Tracing side-chain changes in a nanobody designed against a BolA family protein

The target is a BolA family transcriptional regulator from Gammaproteobacteria: MSIQQSINASLKESFNPTELIIKNQSHLHKNHDEYRENSHFSVTIVSKCFEGISRINRHKMVYNSLRALLKKNIHALKIKAMTPQEYS

The starting binder is a 118-residue nanobody: QVQLQESGGGLVQAGGSLRLSCAASGYTGSIYFNGWYRQAPGKEREFVAAIFGVDYTIYADSVKGRFTISRDNAKNTVYLQMNSLKPEDTAVYYCAAIFDTRSSPLYWGQGTQVTVSS

Co-folded model of the target and the binder:
Amino acid sequence: MSIQQSINASLKESFNPTELIIKNQSHLHKNHDEYRENSHFSVTIVSKCFEGISRINRHKMVYNSLRALLKKNIHALKIKAMTPQEYS
Amino acid sequence: QVQLQESGGGLVQAGGSLRLSCAASGYTGSIYFNGWYRQAPGKEREFVAAIFGVDYTIYADSVKGRFTISRDNAKNTVYLQMNSLKPEDTAVYYCAAIFDTRSSPLYWGQGTQVTVSS
Repeated sequence: MSIQQSINASLKESFNPTELIIKNQSHLHKNHDEYRENSHFSVTIVSKCFEGISRINRHKMVYNSLRALLKKNIHALKIKAMTPQEYS
Repeated sequence: QVQLQESGGGLVQAGGSLRLSCAASGYTGSIYFNGWYRQAPGKEREFVAAIFGVDYTIYADSVKGRFTISRDNAKNTVYLQMNSLKPEDTAVYYCAAIFDTRSSPLYWGQGTQVTVSS
């Protein structure tokens, strides 16, 4: 299972999102000496779980769900966490 | 049909404790998110605490260290232990949940009143 597939599976299990967009952005480091495969991801996640929850706490929720992957594989994670109402 | 029922509210003096319960019925699957929210008169509903995933917890800053959320998955019940209560904690407390259902809606209870007197 790829790192991106693992991120997808973990977030679906934890938040049952209505939208989940994961982008591998490792190539955006302009391939100087920052040669990392599967190191940089952006996540857009839309879930009712975020209702009434601050942006900081939403980020903590997502980080907690991906903790093992963040420790081992992911160098940087950009998160956009929204409710369905905020997304539309 | 899924229902959430809060209980355990009431009148308590400042510094006291209450334990709120929220029992879910009409559901046979997993609950992967439970939250507590509160609304004081004339204010918007605000987040209090949530438990999700493998019992990860998140608290609003105003209650951190005083309130503890927990759950008993065998009983489909979530609890909010509220210690060191302040008059500012006076509100209607609402339980919310997302069940592992096809529709995945956020379900709300009808609320339970907590009144903290000085």

The site combines helices and loops. Target Phe15, Cys49, Ile53 and Met61 offer nonpolar surface, accompanied by polar and charged residues such as Glu13, Ser14, Asn16, Lys48, Glu51, Asn57, Lys60 and Asn64. The nanobody meets it with all three binding loops (CDR1 to CDR3) and part of its framework. Numbering is sequential along each chain and follows no antibody scheme.

All structures and changes in binding here are computed predictions, not measurements. Each variant is made from, and compared with, the parent sequence, meaning the best design so far.

Pro105Tyr replaces a CDR3 proline that only grazes target Lys48. Predicted binding is sharply reduced, and the variant has no reliable pose. So slight a contact explains little, but proline restricts the backbone and may help shape the loop.

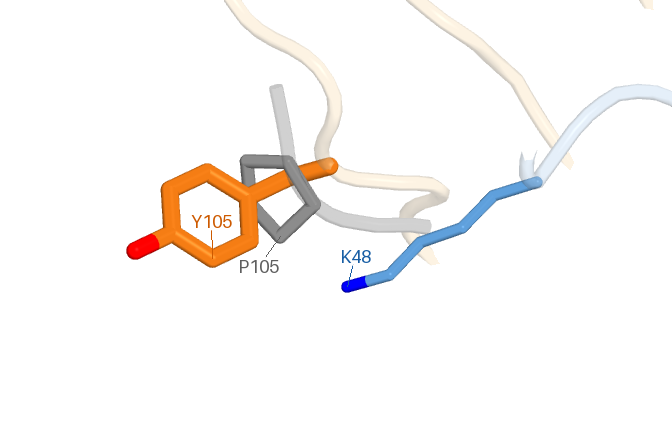
Pro105Tyr is shown by target Lys48, with the old side chain gray, the new one orange and the target blue. Throughout, dashed lines are the polar contacts of just the one model drawn; some don't hold up in repeat predictions, and the text doesn't count them.

Phe52Glu puts an acid in CDR2, where the ring rests on target Phe15 and Met61. This is predicted to diminish binding. The nanobody cannot be placed with confidence, plausibly because burying a charge against nonpolar side chains is costly.

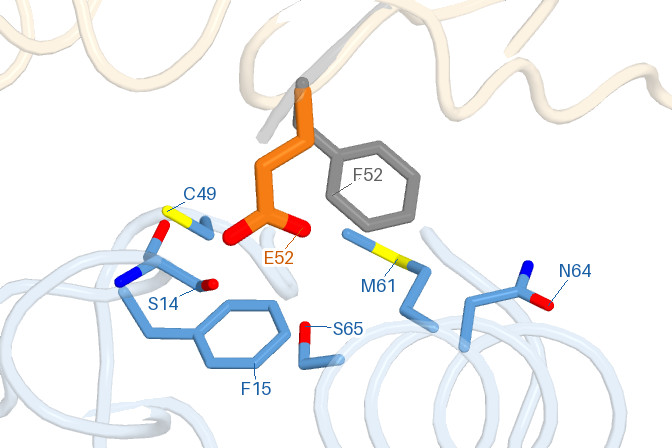
Phe52Glu is laid onto the parent pose near target Phe15 and Met61.

Phe52Leu + Tyr56Gly changes the same ring along with a CDR2 tyrosine that lies against target Asn64 and hydrogen-bonds to its backbone. Predicted binding is reduced, with no dependable pose. Lost aromatic packing is a likely cause, though neither change can be singled out.

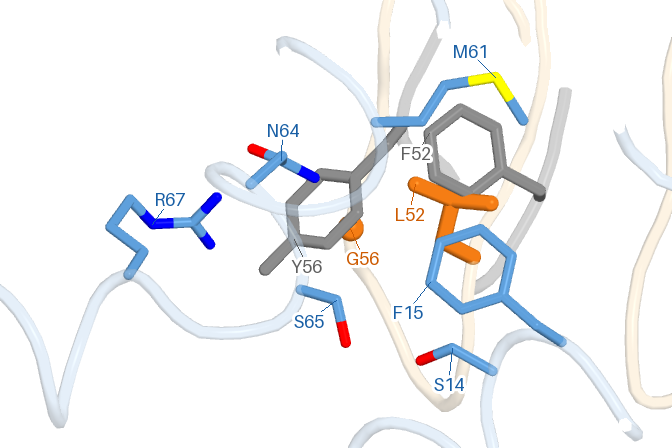
Phe52Leu + Tyr56Gly appears with target Phe15, Met61 and Asn64.

Tyr32Gly + Val54Arg removes a CDR1 ring lying on target Ser14, Phe15 and Asn16, and replaces a CDR2 valine with no lasting contact. The pair is predicted to boost binding and becomes the parent sequence. Gly32 just brushes target Ser14, and Arg54 target Glu13. Attraction between arginine and glutamate may help, but these faint contacts do not settle the cause.

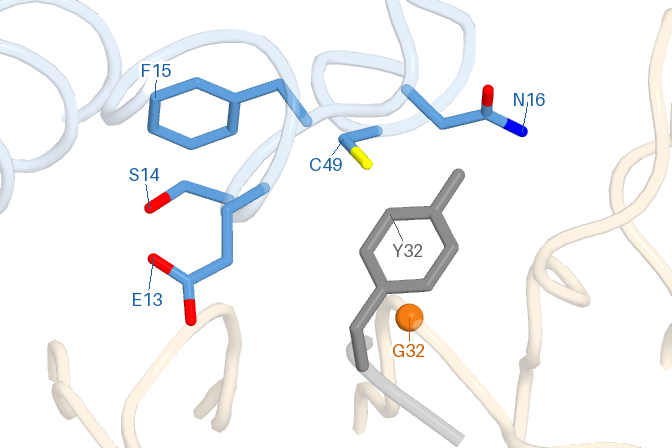
Tyr32Gly is shown with target Ser14, Phe15 and Asn16.

Arg54Ile + Ser104Gly exchanges that arginine near target Glu13 and a CDR3 serine whose backbone hydrogen-bonds to target Lys48. Predicted binding is essentially unchanged, so the parent sequence stays. Ile54 has no consistent partner and Gly104 only skims Lys48, while the backbone of binder Asp100 gains a hydrogen bond to target Asn16. Losses and gains may cancel.

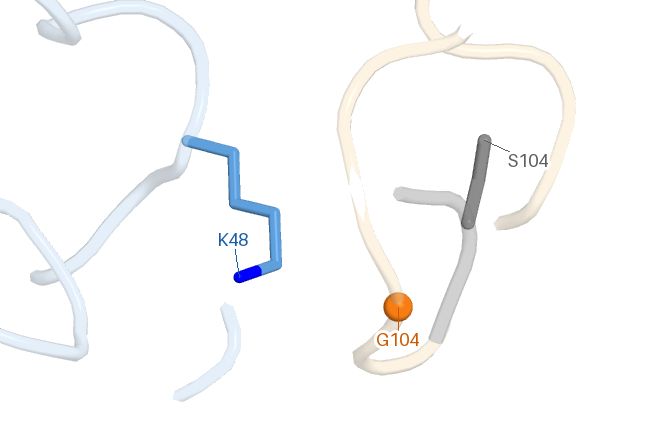
Ser104Gly is drawn beside target Lys48.

Gly32Glu adds an acid where glycine lightly touches target Ser14. Predicted binding is greatly reduced, and no trustworthy pose emerges. Repulsion from nearby target Glu13 is a reasonable explanation.

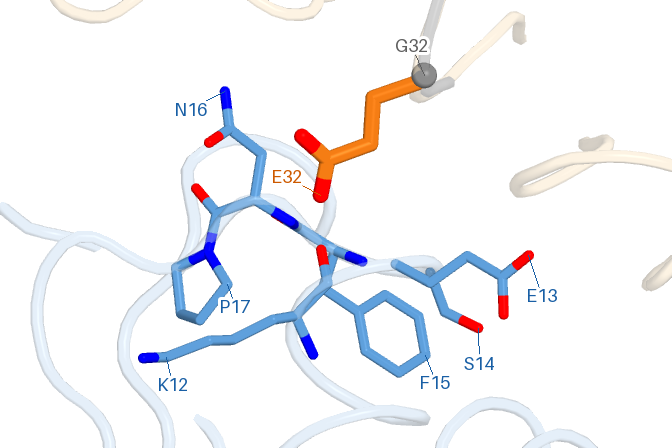
Gly32Glu is overlaid on the parent pose near target Glu13, Ser14 and Asn16.

Phe52Ser + Leu106Ala shrinks the ring on target Phe15 and Met61 and a CDR3 leucine on target Glu51. Predicted binding holds about level, and the pair is not kept. The pose shifts: Ser52 hydrogen-bonds to the backbone of target Glu13 and meets Ser14, while Ala106 stays against Glu51 and bonds to it through its own backbone. Binder Phe33 gains target Phe15, but binder Phe47 and Tyr56 lose their packing on Ile53 and Asn64. The rearrangement seems to compensate for the missing ring.

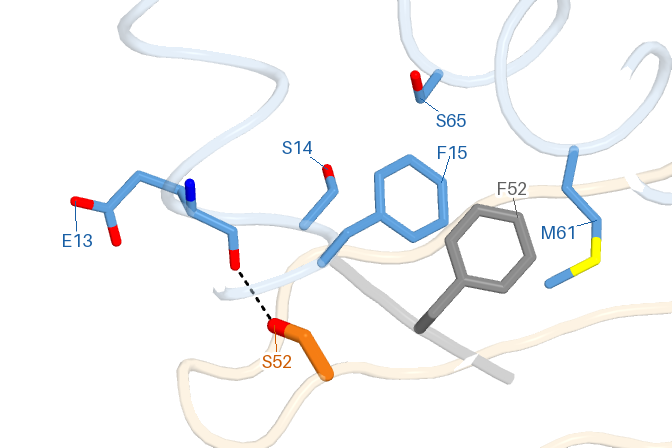
Phe52Ser appears among target Glu13, Ser14, Phe15 and Met61.

Ser30Arg lengthens a CDR1 residue that has no stable contact. Predicted binding is improved, and the change is carried forward. Arg30 lies against target Glu13 and hydrogen-bonds to its backbone, suggesting that a long, positive side chain reaches an acidic spot that serine cannot.

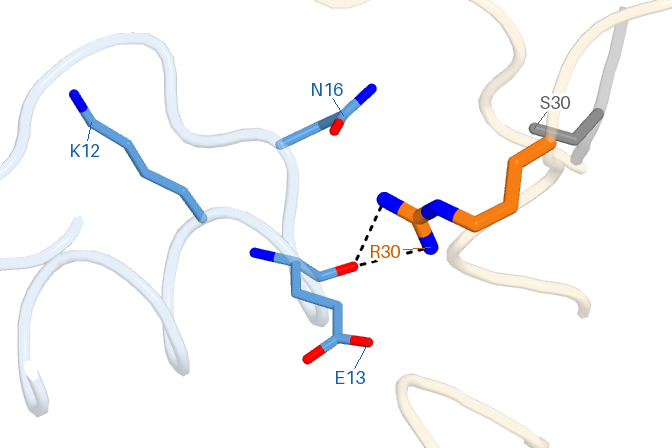
Ser30Arg is shown with target Lys12, Glu13 and Asn16.

Thr101His + Pro105Tyr alters two CDR3 residues that graze target Asn16 and Lys48, respectively. The combination is predicted to diminish binding. Both light contacts persist, so they do not explain the loss; an effect on loop shape is possible.

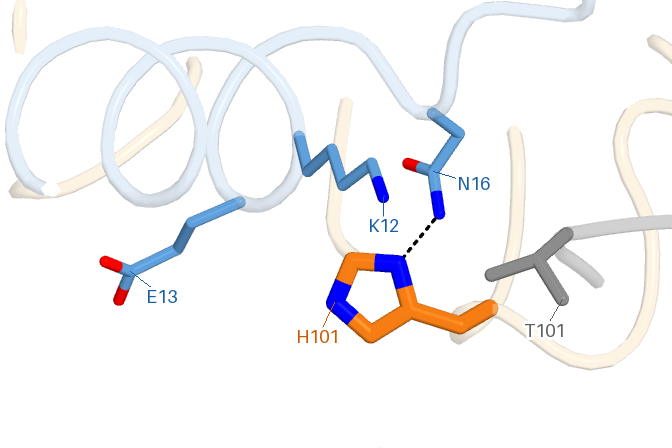
Thr101His is drawn with target Lys12, Glu13 and Asn16.

Phe33Ser removes a CDR1 ring seated on target Cys49 and Met61. Predicted binding falls steeply, leaving no reliable pose. A small polar serine probably cannot cover these sulfur-containing side chains, which pair well with aromatic rings.

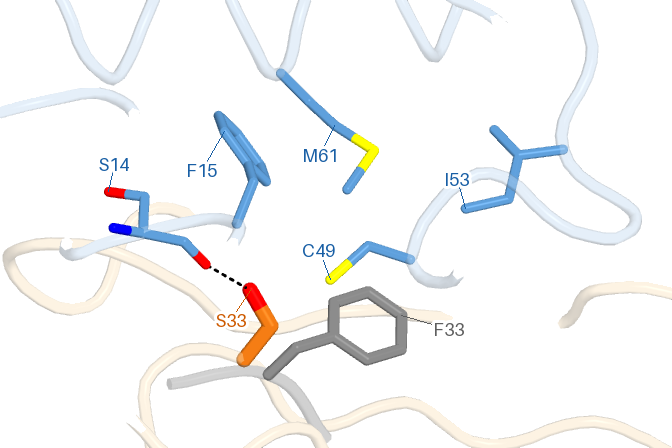
Phe33Ser appears with target Phe15, Cys49 and Met61.

Ile58Asn + Thr101Arg replaces a CDR2 isoleucine lying on target Asn57, Lys60 and Met61, and the threonine grazing target Asn16. This variant is predicted to boost binding and becomes the parent sequence. Asn58 hydrogen-bonds to Asn57 while retaining Met61, and the Arg101 backbone bonds to Asn16. The backbone of binder Thr57 also gains a bond to target Asn64. Better polar pairing may be responsible, though the credit cannot be divided.

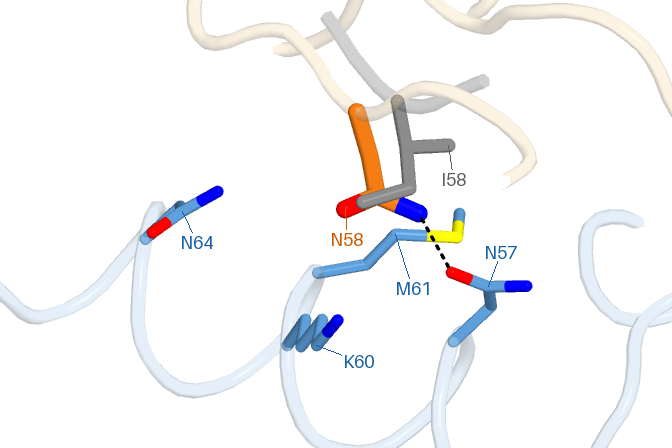
Ile58Asn is shown with target Asn57, Lys60, Met61 and Asn64.

Gly32Asn restores a side chain where glycine only brushes target Glu13 and Ser14. Predicted binding is improved, and the change is kept. Asn32 hydrogen-bonds to the backbones of target Lys12 and Glu13 and nestles against Glu13 and Asn16. Binder Arg30 gains a salt bridge to Glu13, although binder Tyr37 loses its bond to the target Glu51 backbone. A neutral amide likely suits this spot because, unlike glutamate, it donates hydrogen bonds and brings no repelling charge.

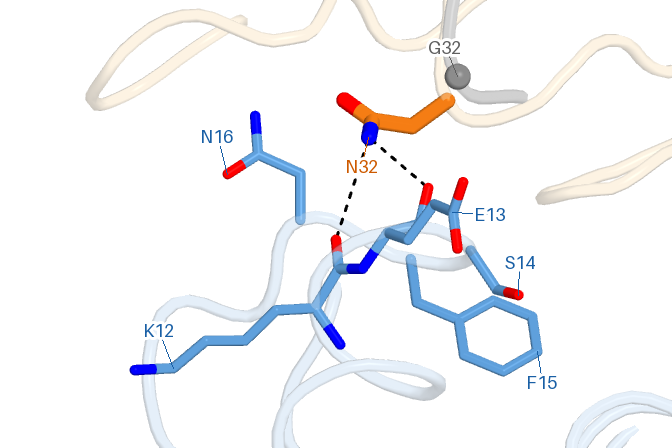
Gly32Asn is drawn near target Lys12, Glu13 and Asn16.

Arg54Ser shortens an arginine that by now rests on target Glu13 and forms a salt bridge with it. Predicted binding is strongly reduced, and the pose becomes uncertain. Losing the bridge is the likely cause. Arg54Ile may have been tolerated earlier because that contact was then marginal, or because its companion change compensated.

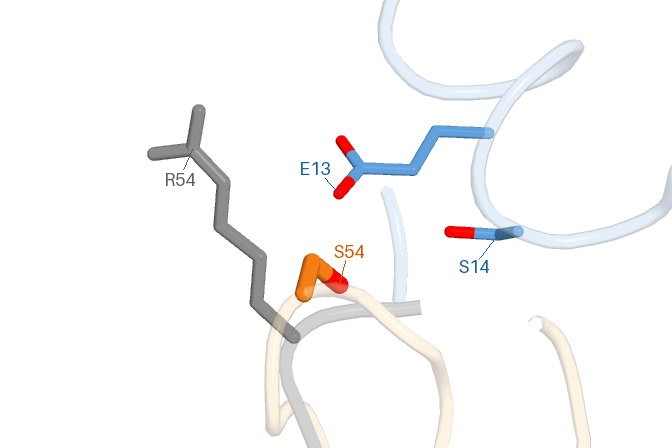
Arg54Ser appears beside target Glu13 and Ser14.

Gly53Thr adds a branched side chain to CDR2, where glycine skims target Glu13 and Ser14. It is predicted to diminish binding severely, with no convincing placement. Threonine may crowd the interface or disfavor a backbone turn that glycine allows.

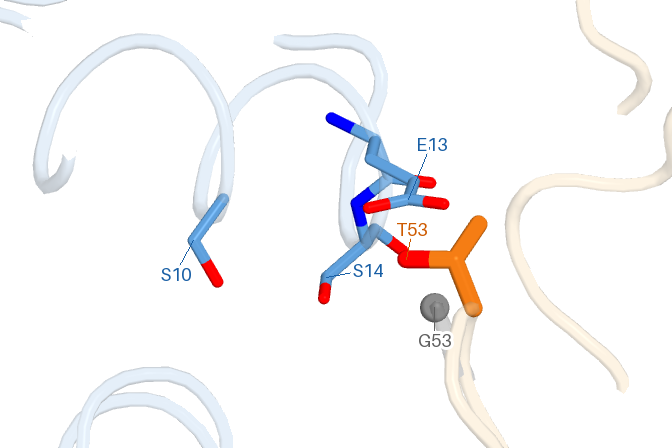
Gly53Thr is laid onto the parent pose by target Ser10, Glu13 and Ser14.

Arg101Tyr + Pro105Ser replaces the arginine whose backbone bonds to target Asn16 and the proline near target Lys48. Predicted binding is greatly reduced. Neither new residue holds a contact, and binder Phe99 also loses its backbone bond to Asn16. This suggests that CDR3 is displaced, by either change or both.

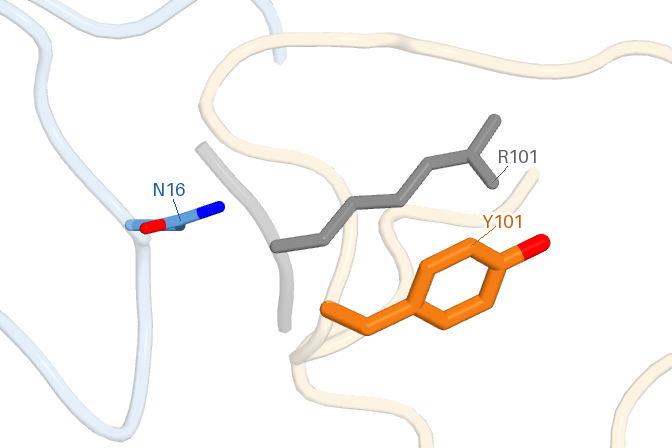
Arg101Tyr is shown with target Asn16.

Tyr59Phe removes the hydroxyl from a CDR2 residue that scarcely meets target Asn57. Predicted binding is about the same, and the parent sequence stands. Phenylalanine keeps the faint contact, so the hydroxyl appears to contribute little.

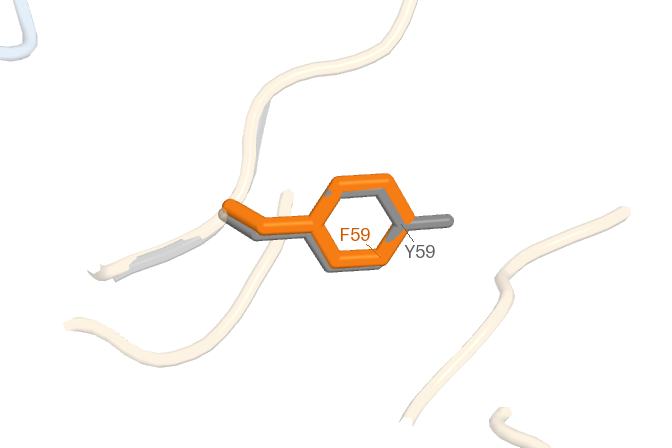
Tyr59Phe is shown with no target residue close enough to draw.

Pro105Gln puts a flexible polar residue in place of the proline grazing target Lys48. The result is reduced predicted binding. Gln105 still grazes Lys48, but the backbone bond to target Asn16 passes from binder Arg101 to Ser103, and binder Leu106 leaves target Glu51. These indirect effects fit the idea that proline organizes CDR3.

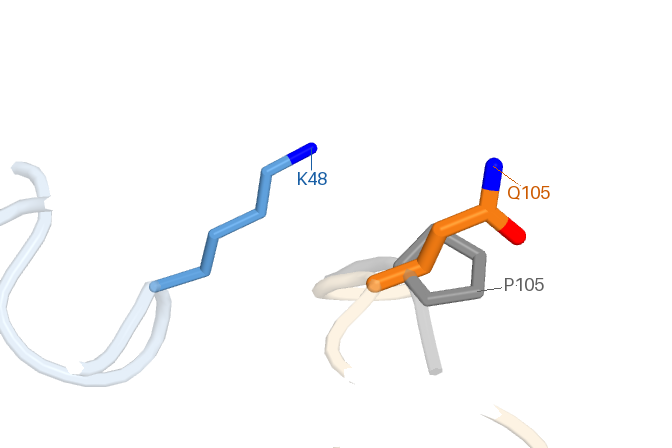
Pro105Gln is drawn beside target Lys48.

Tyr56His swaps the ring resting on target Asn64 and Ser65 for a smaller one. Predicted binding hardly moves, and the change is not adopted. His56 keeps both contacts and adds a hydrogen bond to the Asn64 backbone. An extra bond need not help, perhaps because it replaces one made with water.

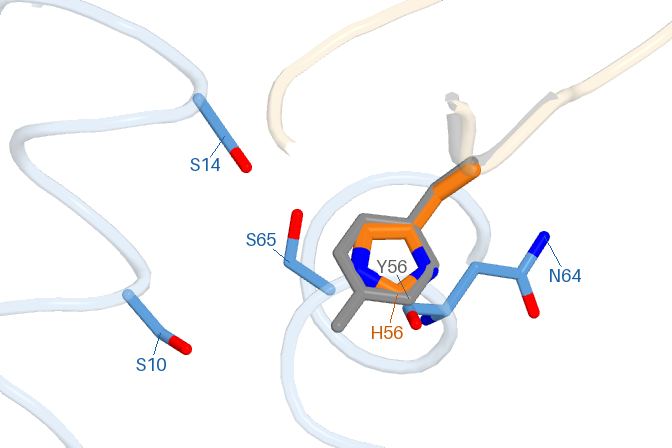
Tyr56His appears with target Asn64 and Ser65.

Ile98Trp + Phe99Gln changes a CDR3 isoleucine fitted against target Asn16, Lys48 and Cys49, and its neighbor, whose backbone bonds to Asn16. Predicted binding drops sharply, and no reliable pose remains. Tryptophan may be too bulky, or losing phenylalanine may unsettle the loop.

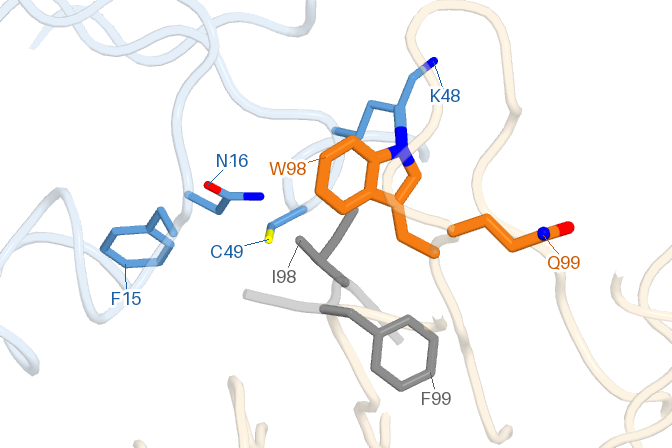
Ile98Trp + Phe99Gln is shown with target Phe15, Asn16, Lys48 and Cys49.

The best design overall carries Ser30Arg + Tyr32Asn + Val54Arg + Ile58Asn + Thr101Arg. Its interface is modelled with confidence, and its predicted binding is greatly improved over the start.

Its sequence is: QVQLQESGGGLVQAGGSLRLSCAASGYTGRINFNGWYRQAPGKEREFVAAIFGRDYTNYADSVKGRFTISRDNAKNTVYLQMNSLKPEDTAVYYCAAIFDRRSSPLYWGQGTQVTVSS

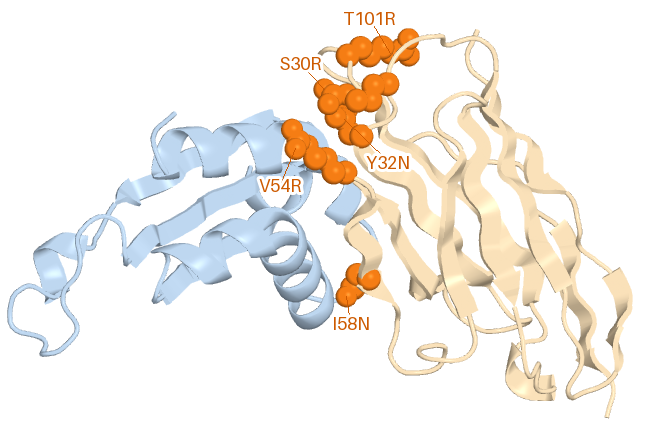
The final complex has the target in pale blue and the binder in pale orange, with side chains that differ from the start as orange spheres.

Against this target, the predictions favor a nonpolar center with well-matched polar edges. Binder Phe33 and Phe52 cover the patch formed by target Phe15, Cys49 and Met61. The ring at 33 looks especially important, whereas serine at 52 is tolerated alongside Leu106Ala in a shifted pose. Around target Glu13, the favored binder residues are arginines at 30 and 54 and a neutral hydrogen-bond donor, asparagine, at 32. Either tyrosine or histidine serves at binder position 56, and binder Asn58 and Arg101, tested together, supply bonds to target Asn57 and Asn16.

The predictions also favor keeping binder Gly53, Pro105 and the Ile98 and Phe99 pair, probably to preserve loop shape and fit, including the CDR3 backbone bonds to target Asn16. They argue against acids at binder positions 32 and 52, added bulk at 53, and trimming Phe33 or a salt-bridged Arg54 to serine.